Mutations in a minibinder against CdiIo1

The target is CdiIo1 from Pseudomonadota.

Target sequence: MSITMALEIQVGATLESIASTLSSLGESCSLGDTRLDANFESSGCQFSVRSLEQPEGIVAEGCSMSWKVGLRGAFHCRGSNLSESWVDIKLFLQELSLNIEFGFVLSFQYESIYAIRDSDGLSFKRSMID

Starting binder sequence: MRKFNIEIYQRANDVFVNVLDLDTGDTQAYFFYYDPAIEGTVLYWDGARYEIPGELTDDEIYDITLAKLRAQ

A model of the two together, with the target as the first chain:
Amino acid sequence: MSITMALEIQVGATLESIASTLSSLGESCSLGDTRLDANFESSGCQFSVRSLEQPEGIVAEGCSMSWKVGLRGAFHCRGSNLSESWVDIKLFLQELSLNIEFGFVLSFQYESIYAIRDSDGLSFKRSMID
Amino acid sequence: MRKFNIEIYQRANDVFVNVLDLDTGDTQAYFFYYDPAIEGTVLYWDGARYEIPGELTDDEIYDITLAKLRAQ
């Protein structure tokens, strides 16, 4: 079993800030001009982020925020390591929230929201683990 | 020949492919997106990244997914 989680990040955030966040967690990445790729060592969760040529609206269903997306990412989680992947994702989002001032939304395939970061801070709405 | 249920879900330029192996009950998720900077479709499969020229239709994504599943 595997699951893909989508991450939308407000325009203004940079791939360099994503790389810095990963570095603060002891994770390595491949950083290019328009793309970042990483693999969380503990869980094996695959993470990719791309820079959008044009700002886009938030696509995640049920999101009331109106800022424009500048970076789109995805976490690909193996079902055998889902709990470990969720820990890695949560730690990443917590560190990202400390490192940038921009909003972001984590969702399951843009269908349901799992985490939101806004001016009030980071809030977890759902857990991948029961 | 193994049988699969393949569902394709598109939002923006992202395509999520949800696969159910009808013989084992196992589920898998695959991820495609169109990148206009390379005029191509990017696919992440089993920890590897692939680039395919052009913007793929849902039918083409289905065919690629099925072919890769059968090669396993």

Every structure described here, and every gain, loss or lack of change, is a computational estimate and not a measurement.

Step 1 makes F31I on the binder's third strand, where Phe31 rests against the target's Thr4 and Ala74. Our model suggests that the mutation hinders recognition of the target. The variant has no reliable placement, so its new contacts are unknown. A branched isoleucine may cover these small target residues less well than a broad, flat ring. The starting design remains the baseline, the best design so far, on which the next mutation is made.

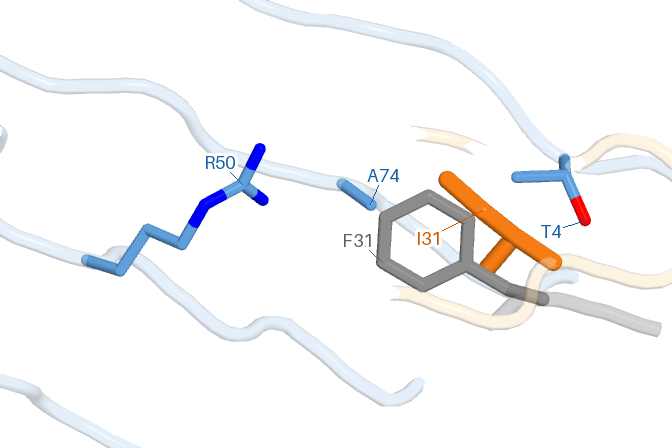
F31I, with the old side chain in gray, the new one in orange, and target residues Thr4, Arg50 and Ala74 in blue. In every panel, a dashed line is a polar contact in that particular model; only those that persist from model to model count as bonds in the text.

Step 2 makes Y33R further along the same strand, replacing a tyrosine that lies against the target's Arg50. The variant is predicted to lose much of its affinity, and the baseline stands. No convincing complex emerges, but charge is a plausible cause: an aromatic ring can sit comfortably against an arginine, whereas a second arginine brings like charges together.

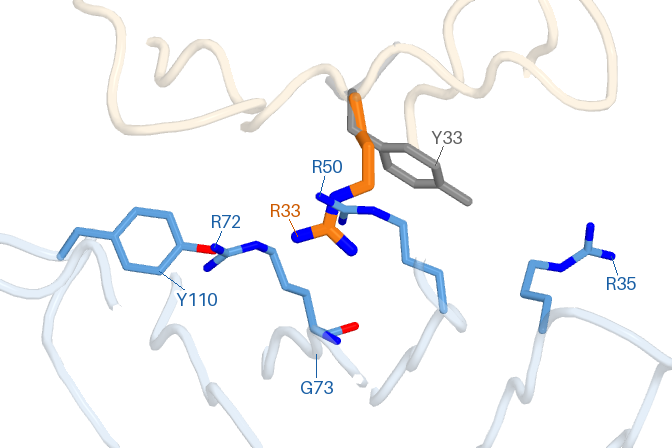
Y33R laid onto the baseline's pose, with target residues including Arg35, Arg50 and Arg72.

Step 3 is the double mutation Y9K/Y33F. Binder Tyr9, on the first strand, touches the target's Gln109 and Glu111, while binder Tyr33 meets the target's Arg50. Per the model, the pair probably boosts affinity, and it becomes the baseline. Lys9 forms a hydrogen bond to Gln109 and a salt bridge with Glu111, and Phe33 lies against both Arg35 and Arg50 of the target. That Arg35 also gains a salt bridge with binder Asp35 and loses its packing with binder Arg49, while binder Thr27 gives up a backbone hydrogen bond to target Met1. Pairing a positive charge with Glu111 while keeping a ring by Arg50 makes chemical sense, though neither mutation can be credited alone.

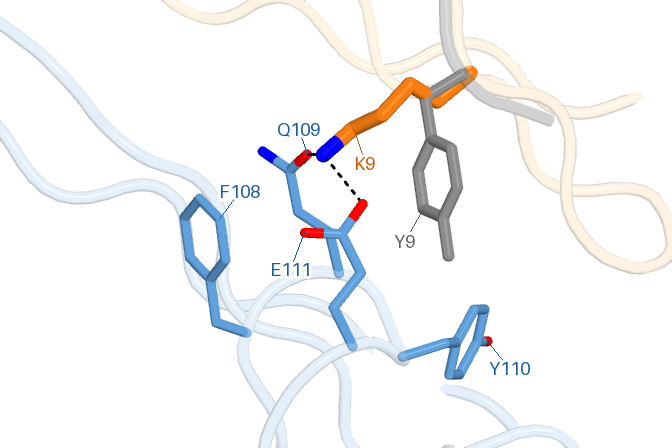
Y9K beside target residues Phe108, Gln109, Tyr110 and Glu111.

Step 4 makes R11F/F16T. The binder's Arg11, on the first strand, touches target Tyr110, and its Phe16, on the second, sits against target Thr4, Gln109 and Tyr110. Our model suggests that the pair severely hinders recognition, so it is dropped. The variant cannot be placed with confidence. A small, polar threonine would probably leave much of the ring's space empty, but the change at position 11 may contribute too.

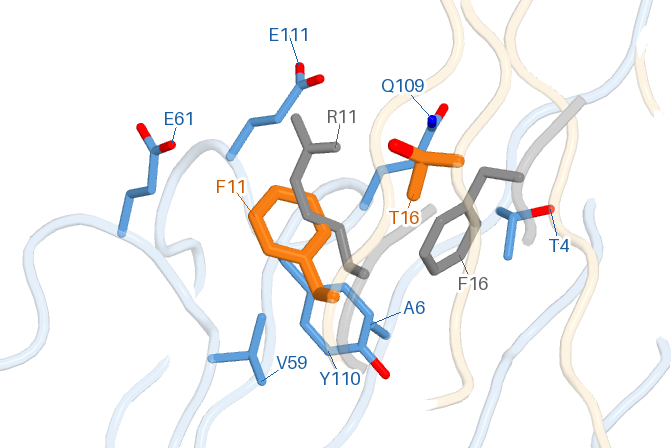
R11F/F16T among target residues including Thr4, Val59, Glu61, Gln109 and Tyr110.

Step 5 makes V42I on the fourth strand, where the binder's valine only grazes target Arg35. The variant is expected to keep about the baseline's affinity and is not carried forward. The larger isoleucine does settle against Arg35, and a backbone hydrogen bond links binder Asp46 to target Arg78. These additions seem to be worth little, a reminder that extra contacts need not improve a design.

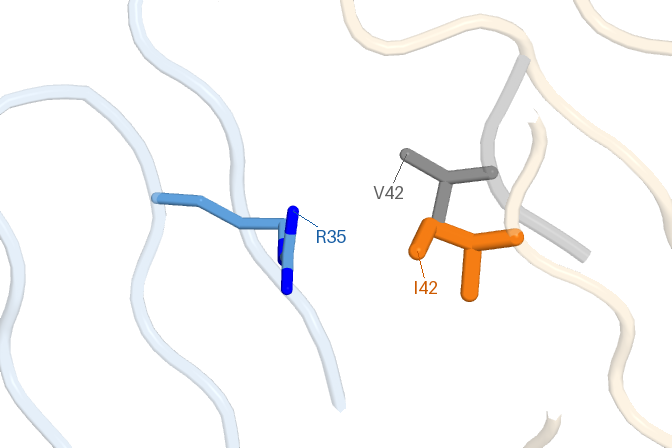
V42I next to the target's Arg35.

Step 6 makes Y30F, removing the hydroxyl from a third-strand tyrosine that has no lasting contact with the target. Per the model, this probably boosts affinity, and the mutation joins the baseline. Phe30 has no lasting contact either, so the interface does not explain the gain. Because side chains along a strand alternate between faces, this one probably points away from the face carrying binder Phe31 and may affect the binder's own fold.

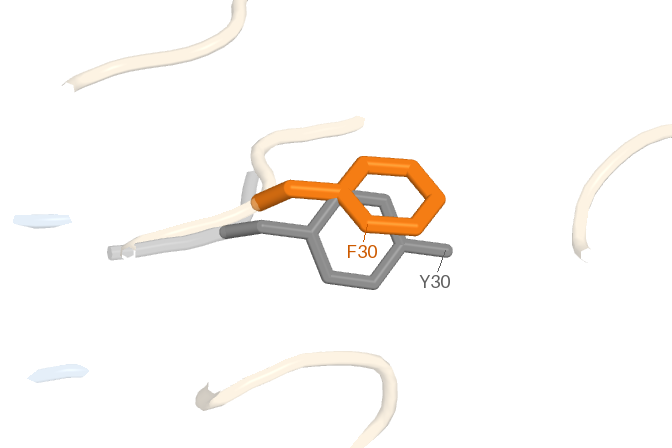
Y30F, with no target residue near enough to be drawn.

Step 7 makes D14F on the second strand. Binder Asp14 forms a salt bridge with target Arg50, and both touches and hydrogen bonds to target Tyr110. Our model suggests that the mutation hinders recognition, and the aspartate stays. Phe14 lies instead against the target's Arg72, Gly73 and Ala74, while binder Ala12 comes to touch Tyr110. The new packing apparently cannot repay the loss of well-matched polar partners.

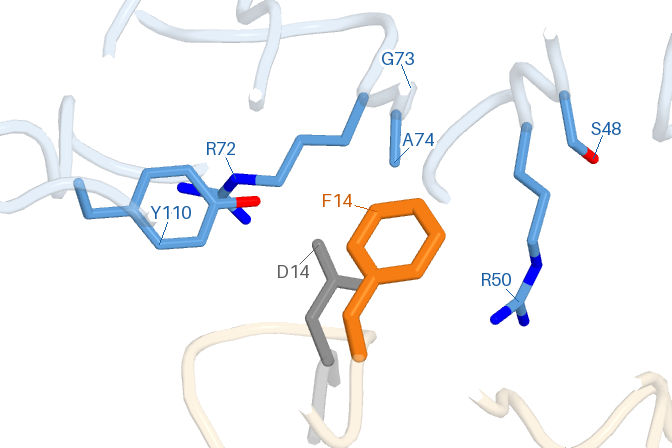
D14F with target residues including Arg50, Arg72, Gly73, Ala74 and Tyr110.

Step 8 makes K9R, exchanging the binder lysine that pairs with the target's Gln109 and Glu111. The variant is predicted to hold roughly the affinity of the baseline, which keeps Lys9. Arg9 preserves the salt bridge, leans on Glu111 and hydrogen bonds to the backbone of Gln109. Either long, positive side chain seems able to serve here.

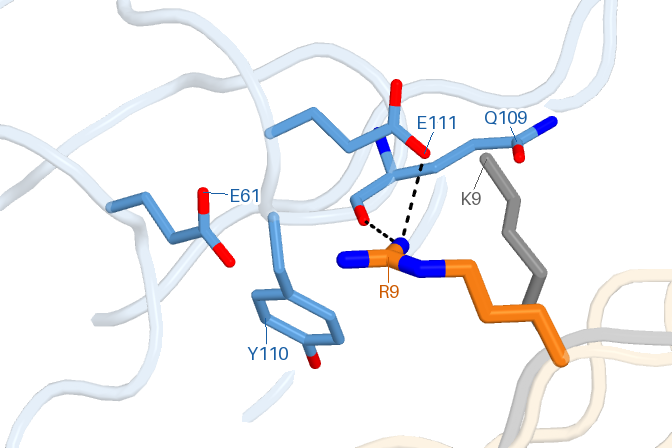
K9R near target residues Glu61, Gln109, Tyr110 and Glu111.

Step 9 makes N13Y/Y44N. The binder's Asn13, in a loop, only brushes target Arg50. Its Tyr44, on the fourth strand, hydrogen bonds to target Asp37 and covers target Gln46, Ser48 and His76. Per the model, the pair probably lowers affinity sharply, and the baseline is unchanged. There is no trustworthy complex to inspect. Asparagine may be too short and polar to cover the tyrosine's patch, although a bulky ring in the loop could also do harm.

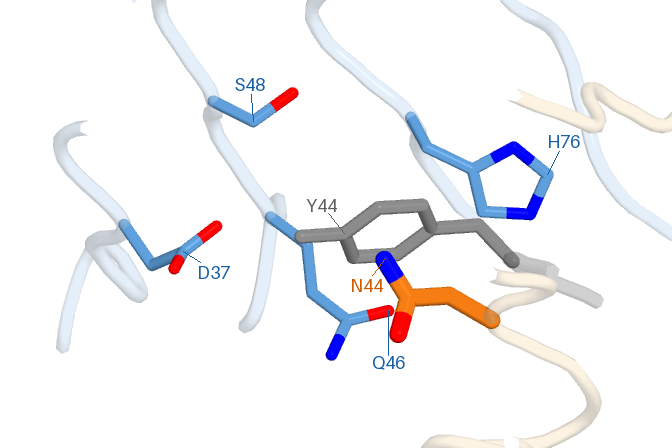
Y44N laid onto the baseline's pose, with target residues Asp37, Gln46, Ser48 and His76.

Step 10 makes R11K/N18T. In this baseline, binder Arg11 touches the target's Val59 and Tyr110 and forms a salt bridge with its Glu61. Binder Asn18, on the second strand, hydrogen bonds to target Gln109. Our model suggests that the pair leaves recognition about the same, and it is not kept. Lys11 reproduces the arginine's contacts, while Thr18 makes no stable contact and binder Lys9 also loses its hydrogen bond to Gln109. Hydrogen bonds to that glutamine thus appear dispensable, perhaps because water can replace them.

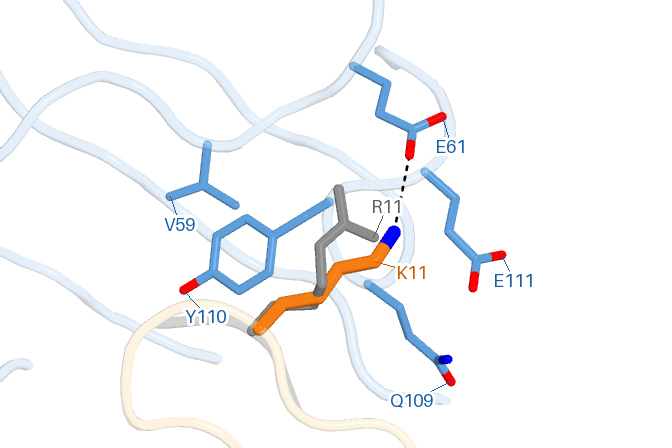
R11K with target residues including Val59, Glu61 and Tyr110.

Step 11 makes F16I/D26E. Binder Phe16 sits against the target's Thr4, Gln109 and Tyr110, and binder Asp26, on the third strand, touches target Met1. The variant is predicted to lose a great deal of affinity and is set aside. Its placement is uncertain. Losing the ring is the more drastic change and the likelier cause, but this step cannot separate the two mutations.

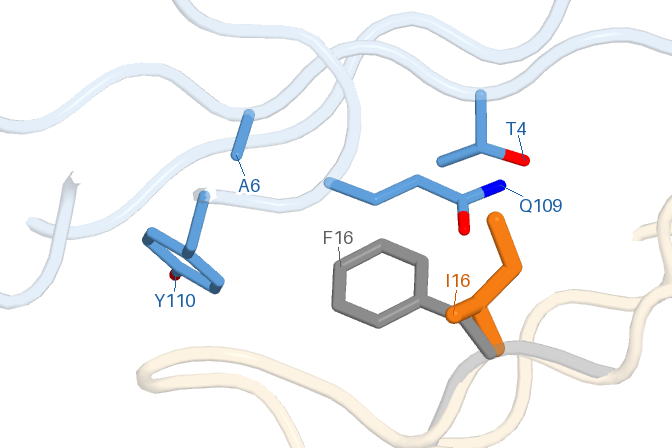
F16I laid onto the baseline's pose, with target residues Thr4, Ala6, Gln109 and Tyr110.

Step 12 makes F16L alone, at the same site against target Thr4, Gln109 and Tyr110. Per the model, it probably lowers affinity steeply, so Phe16 remains. Again no dependable complex forms, and here the loss belongs to position 16. Leucine is also hydrophobic, which suggests that the site needs the size and flat shape of a ring. That would fit the threonine and isoleucine variants as well.

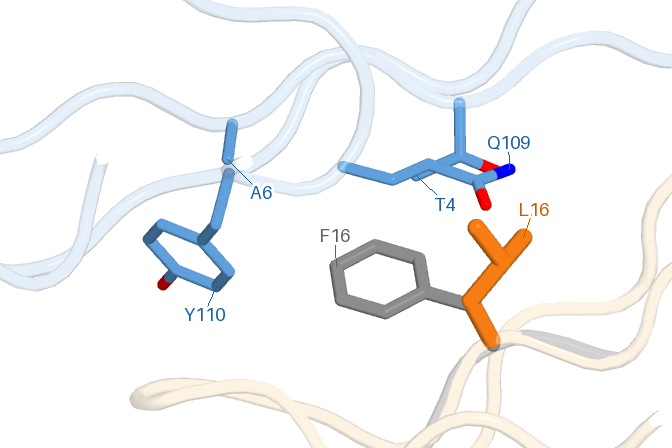
F16L laid onto the baseline's pose, beside the target's Thr4, Ala6, Gln109 and Tyr110.

Step 13 makes D26F/A48S. Binder Asp26 touches target Met1, while binder Ala48, on the fifth strand, has no regular partner on the target. Our model suggests that the pair has little effect on recognition, and the baseline stays as it is. Phe26 does not hold the Met1 contact, and Ser48 only skims target Gln46. Both side chains seem peripheral.

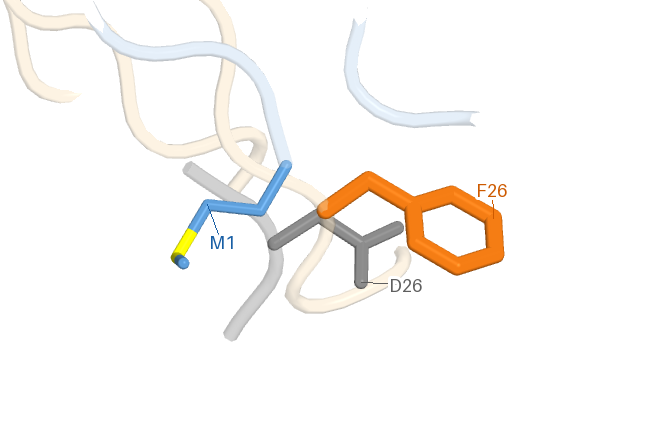
D26F near the target's Met1.

Step 14 makes F31V, replacing the binder ring that covers target Thr4 and Ala74. The variant is expected to lose affinity heavily and is discarded. Val31 touches the target's Thr4 and His76 but no longer Ala74. Elsewhere, binder Lys9 loses its hydrogen bond to target Gln109, and binder Asp14 loses both its hydrogen bond and its packing with target Tyr110. The ring may therefore help seat the whole binder. Valine fares worse against its baseline than the larger isoleucine does in step 1, consistent with a need for bulk.

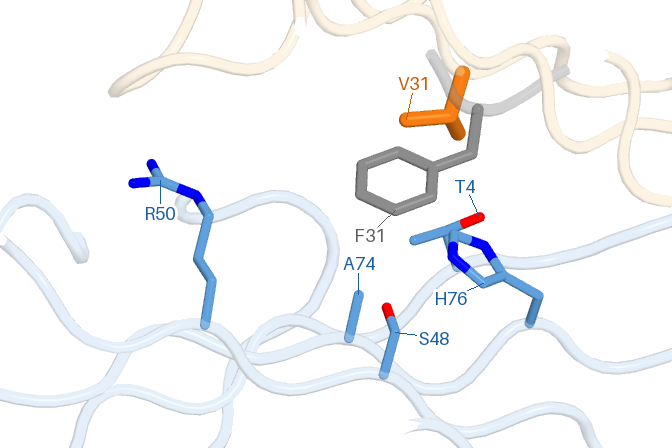
F31V with target residues including Thr4, Ala74 and His76.

Step 15 makes Y44M, replacing the binder tyrosine that hydrogen bonds to the target's Asp37 and lies over its Gln46, Ser48 and His76. Per the model, this probably boosts affinity greatly, and the variant becomes the baseline. Met44 gives up the hydrogen bond, keeps the packing and also reaches target Phe47. Binder Ala12 now touches target Val59 and Tyr110, and binder Thr27 gains a backbone hydrogen bond with target Ser2. A flexible, nonpolar chain may follow this surface better than a rigid ring, letting the two proteins settle together more closely.

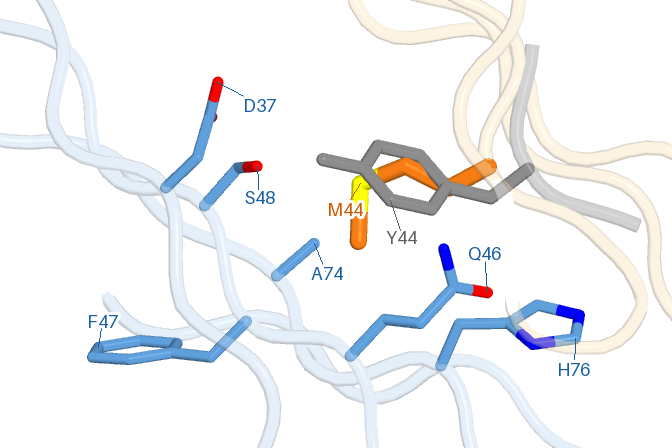
Y44M among target residues including Asp37, Gln46, Phe47, Ser48 and His76.

Step 16 makes R11L/A12E. Binder Arg11 now touches target Tyr110 and forms a salt bridge with target Glu111, while Ala12, in the adjoining binder loop, meets the target's Val59, Arg72 and Tyr110. Our model suggests that recognition is essentially unaffected, and the pair is not adopted. Leu11 still touches Tyr110, and Glu12 keeps the Val59 contact while approaching the like charge of target Glu56. Unless the two mutations offset each other, position 11 seems not to need its charge.

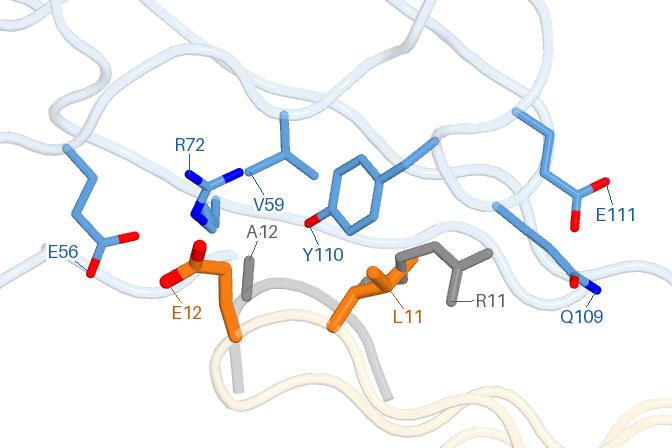
R11L/A12E with target residues including Glu56, Val59, Tyr110 and Glu111.

Step 17 makes D14G, removing the binder side chain that engages target Arg50 and Tyr110. The variant is predicted to suffer a large loss of affinity, and Asp14 is retained. No reliable placement is found. Like phenylalanine in step 7, glycine cannot supply the aspartate's polar contacts. It also offers no side chain for substitute packing and may loosen the strand, which could explain the greater cost.

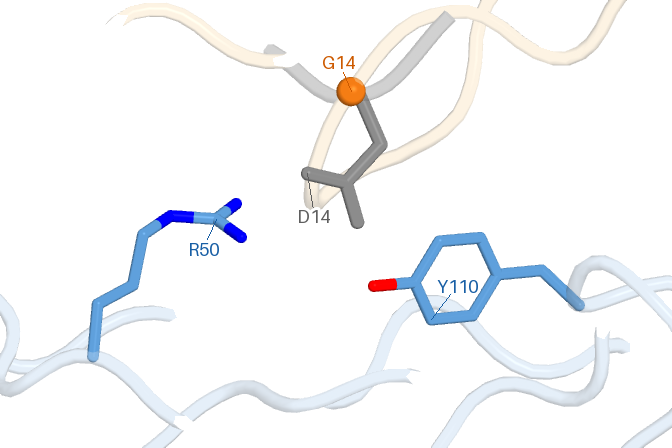
D14G laid onto the baseline's pose, with target residues Arg50 and Tyr110.

Step 18 makes A48E/R49S on the fifth strand. Binder Ala48 has a backbone hydrogen bond to target Gln46. Binder Arg49 rests on target Asp37 in a salt bridge, and hydrogen bonds to the target's Asn39 and Ser48 and the backbone of its Ala38 and Phe47, though it lies near the positive target Arg35. Per the model, the pair probably does not alter affinity appreciably, and the baseline stands. Glu48 keeps the backbone bond, Ser49 hydrogen bonds to Gln46, and binder Asp46 loses a salt bridge with target Arg78. Relief from repulsion by Arg35 may balance the losses, or the arginine's network may be worth less than it looks.

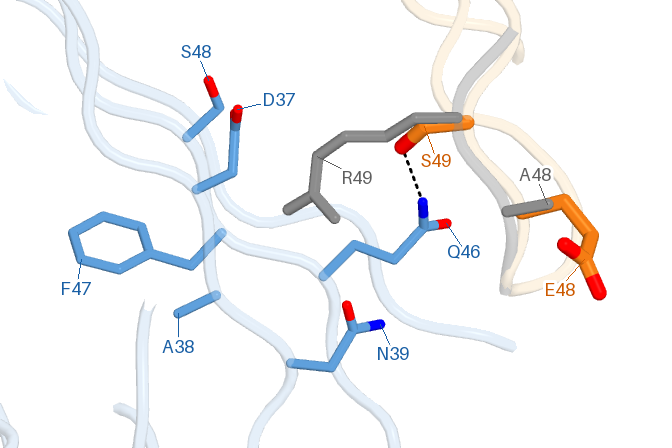
A48E/R49S with target residues including Asp37, Asn39, Gln46 and Ser48.

The best design overall is the baseline from step 15, which carries Y9K/Y30F/Y33F/Y44M and is predicted to bind far better than the start.

Final binder sequence: MRKFNIEIKQRANDVFVNVLDLDTGDTQAFFFFYDPAIEGTVLMWDGARYEIPGELTDDEIYDITLAKLRAQ

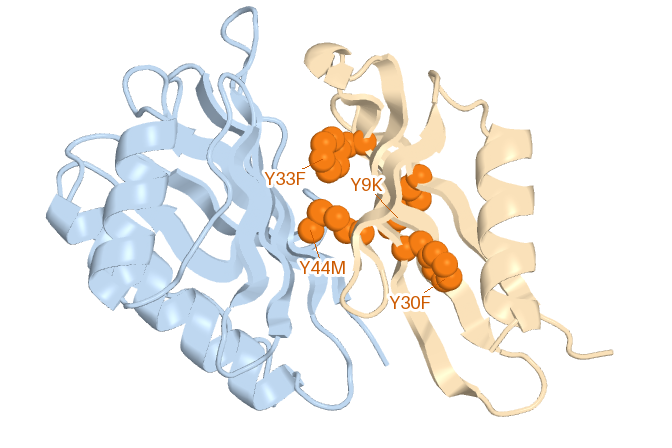
The whole final complex, with the target in pale blue, the binder in pale orange and the side chains that differ from the start as orange spheres.

For this target, the predictions favor a binder sheet with aromatic rings at its center: Phe16 against target Thr4, Gln109 and Tyr110, Phe31 over target Thr4 and Ala74, and a ring at position 33 beside target Arg50. Around these they favor Asp14 paired with the target's Arg50 and Tyr110, and a flexible, nonpolar Met44 on its Gln46, Phe47, Ser48 and His76. Lysine or arginine at binder position 9 suits target Glu111, though that benefit is seen only together with Y33F. Phenylalanine is preferred to tyrosine at position 30, for reasons the contacts do not reveal.

Binder positions 11, 12, 18, 26, 42, 48 and 49 each accept at least one substitution with little predicted change, mostly tested in pairs. What the predictions disfavor is trading the ring at position 16 or 31 for a smaller side chain, removing the acid at 14, or placing an arginine at 33 among the target's own arginines. A short polar residue at 44 is also suspect, although that evidence comes only from a double mutation.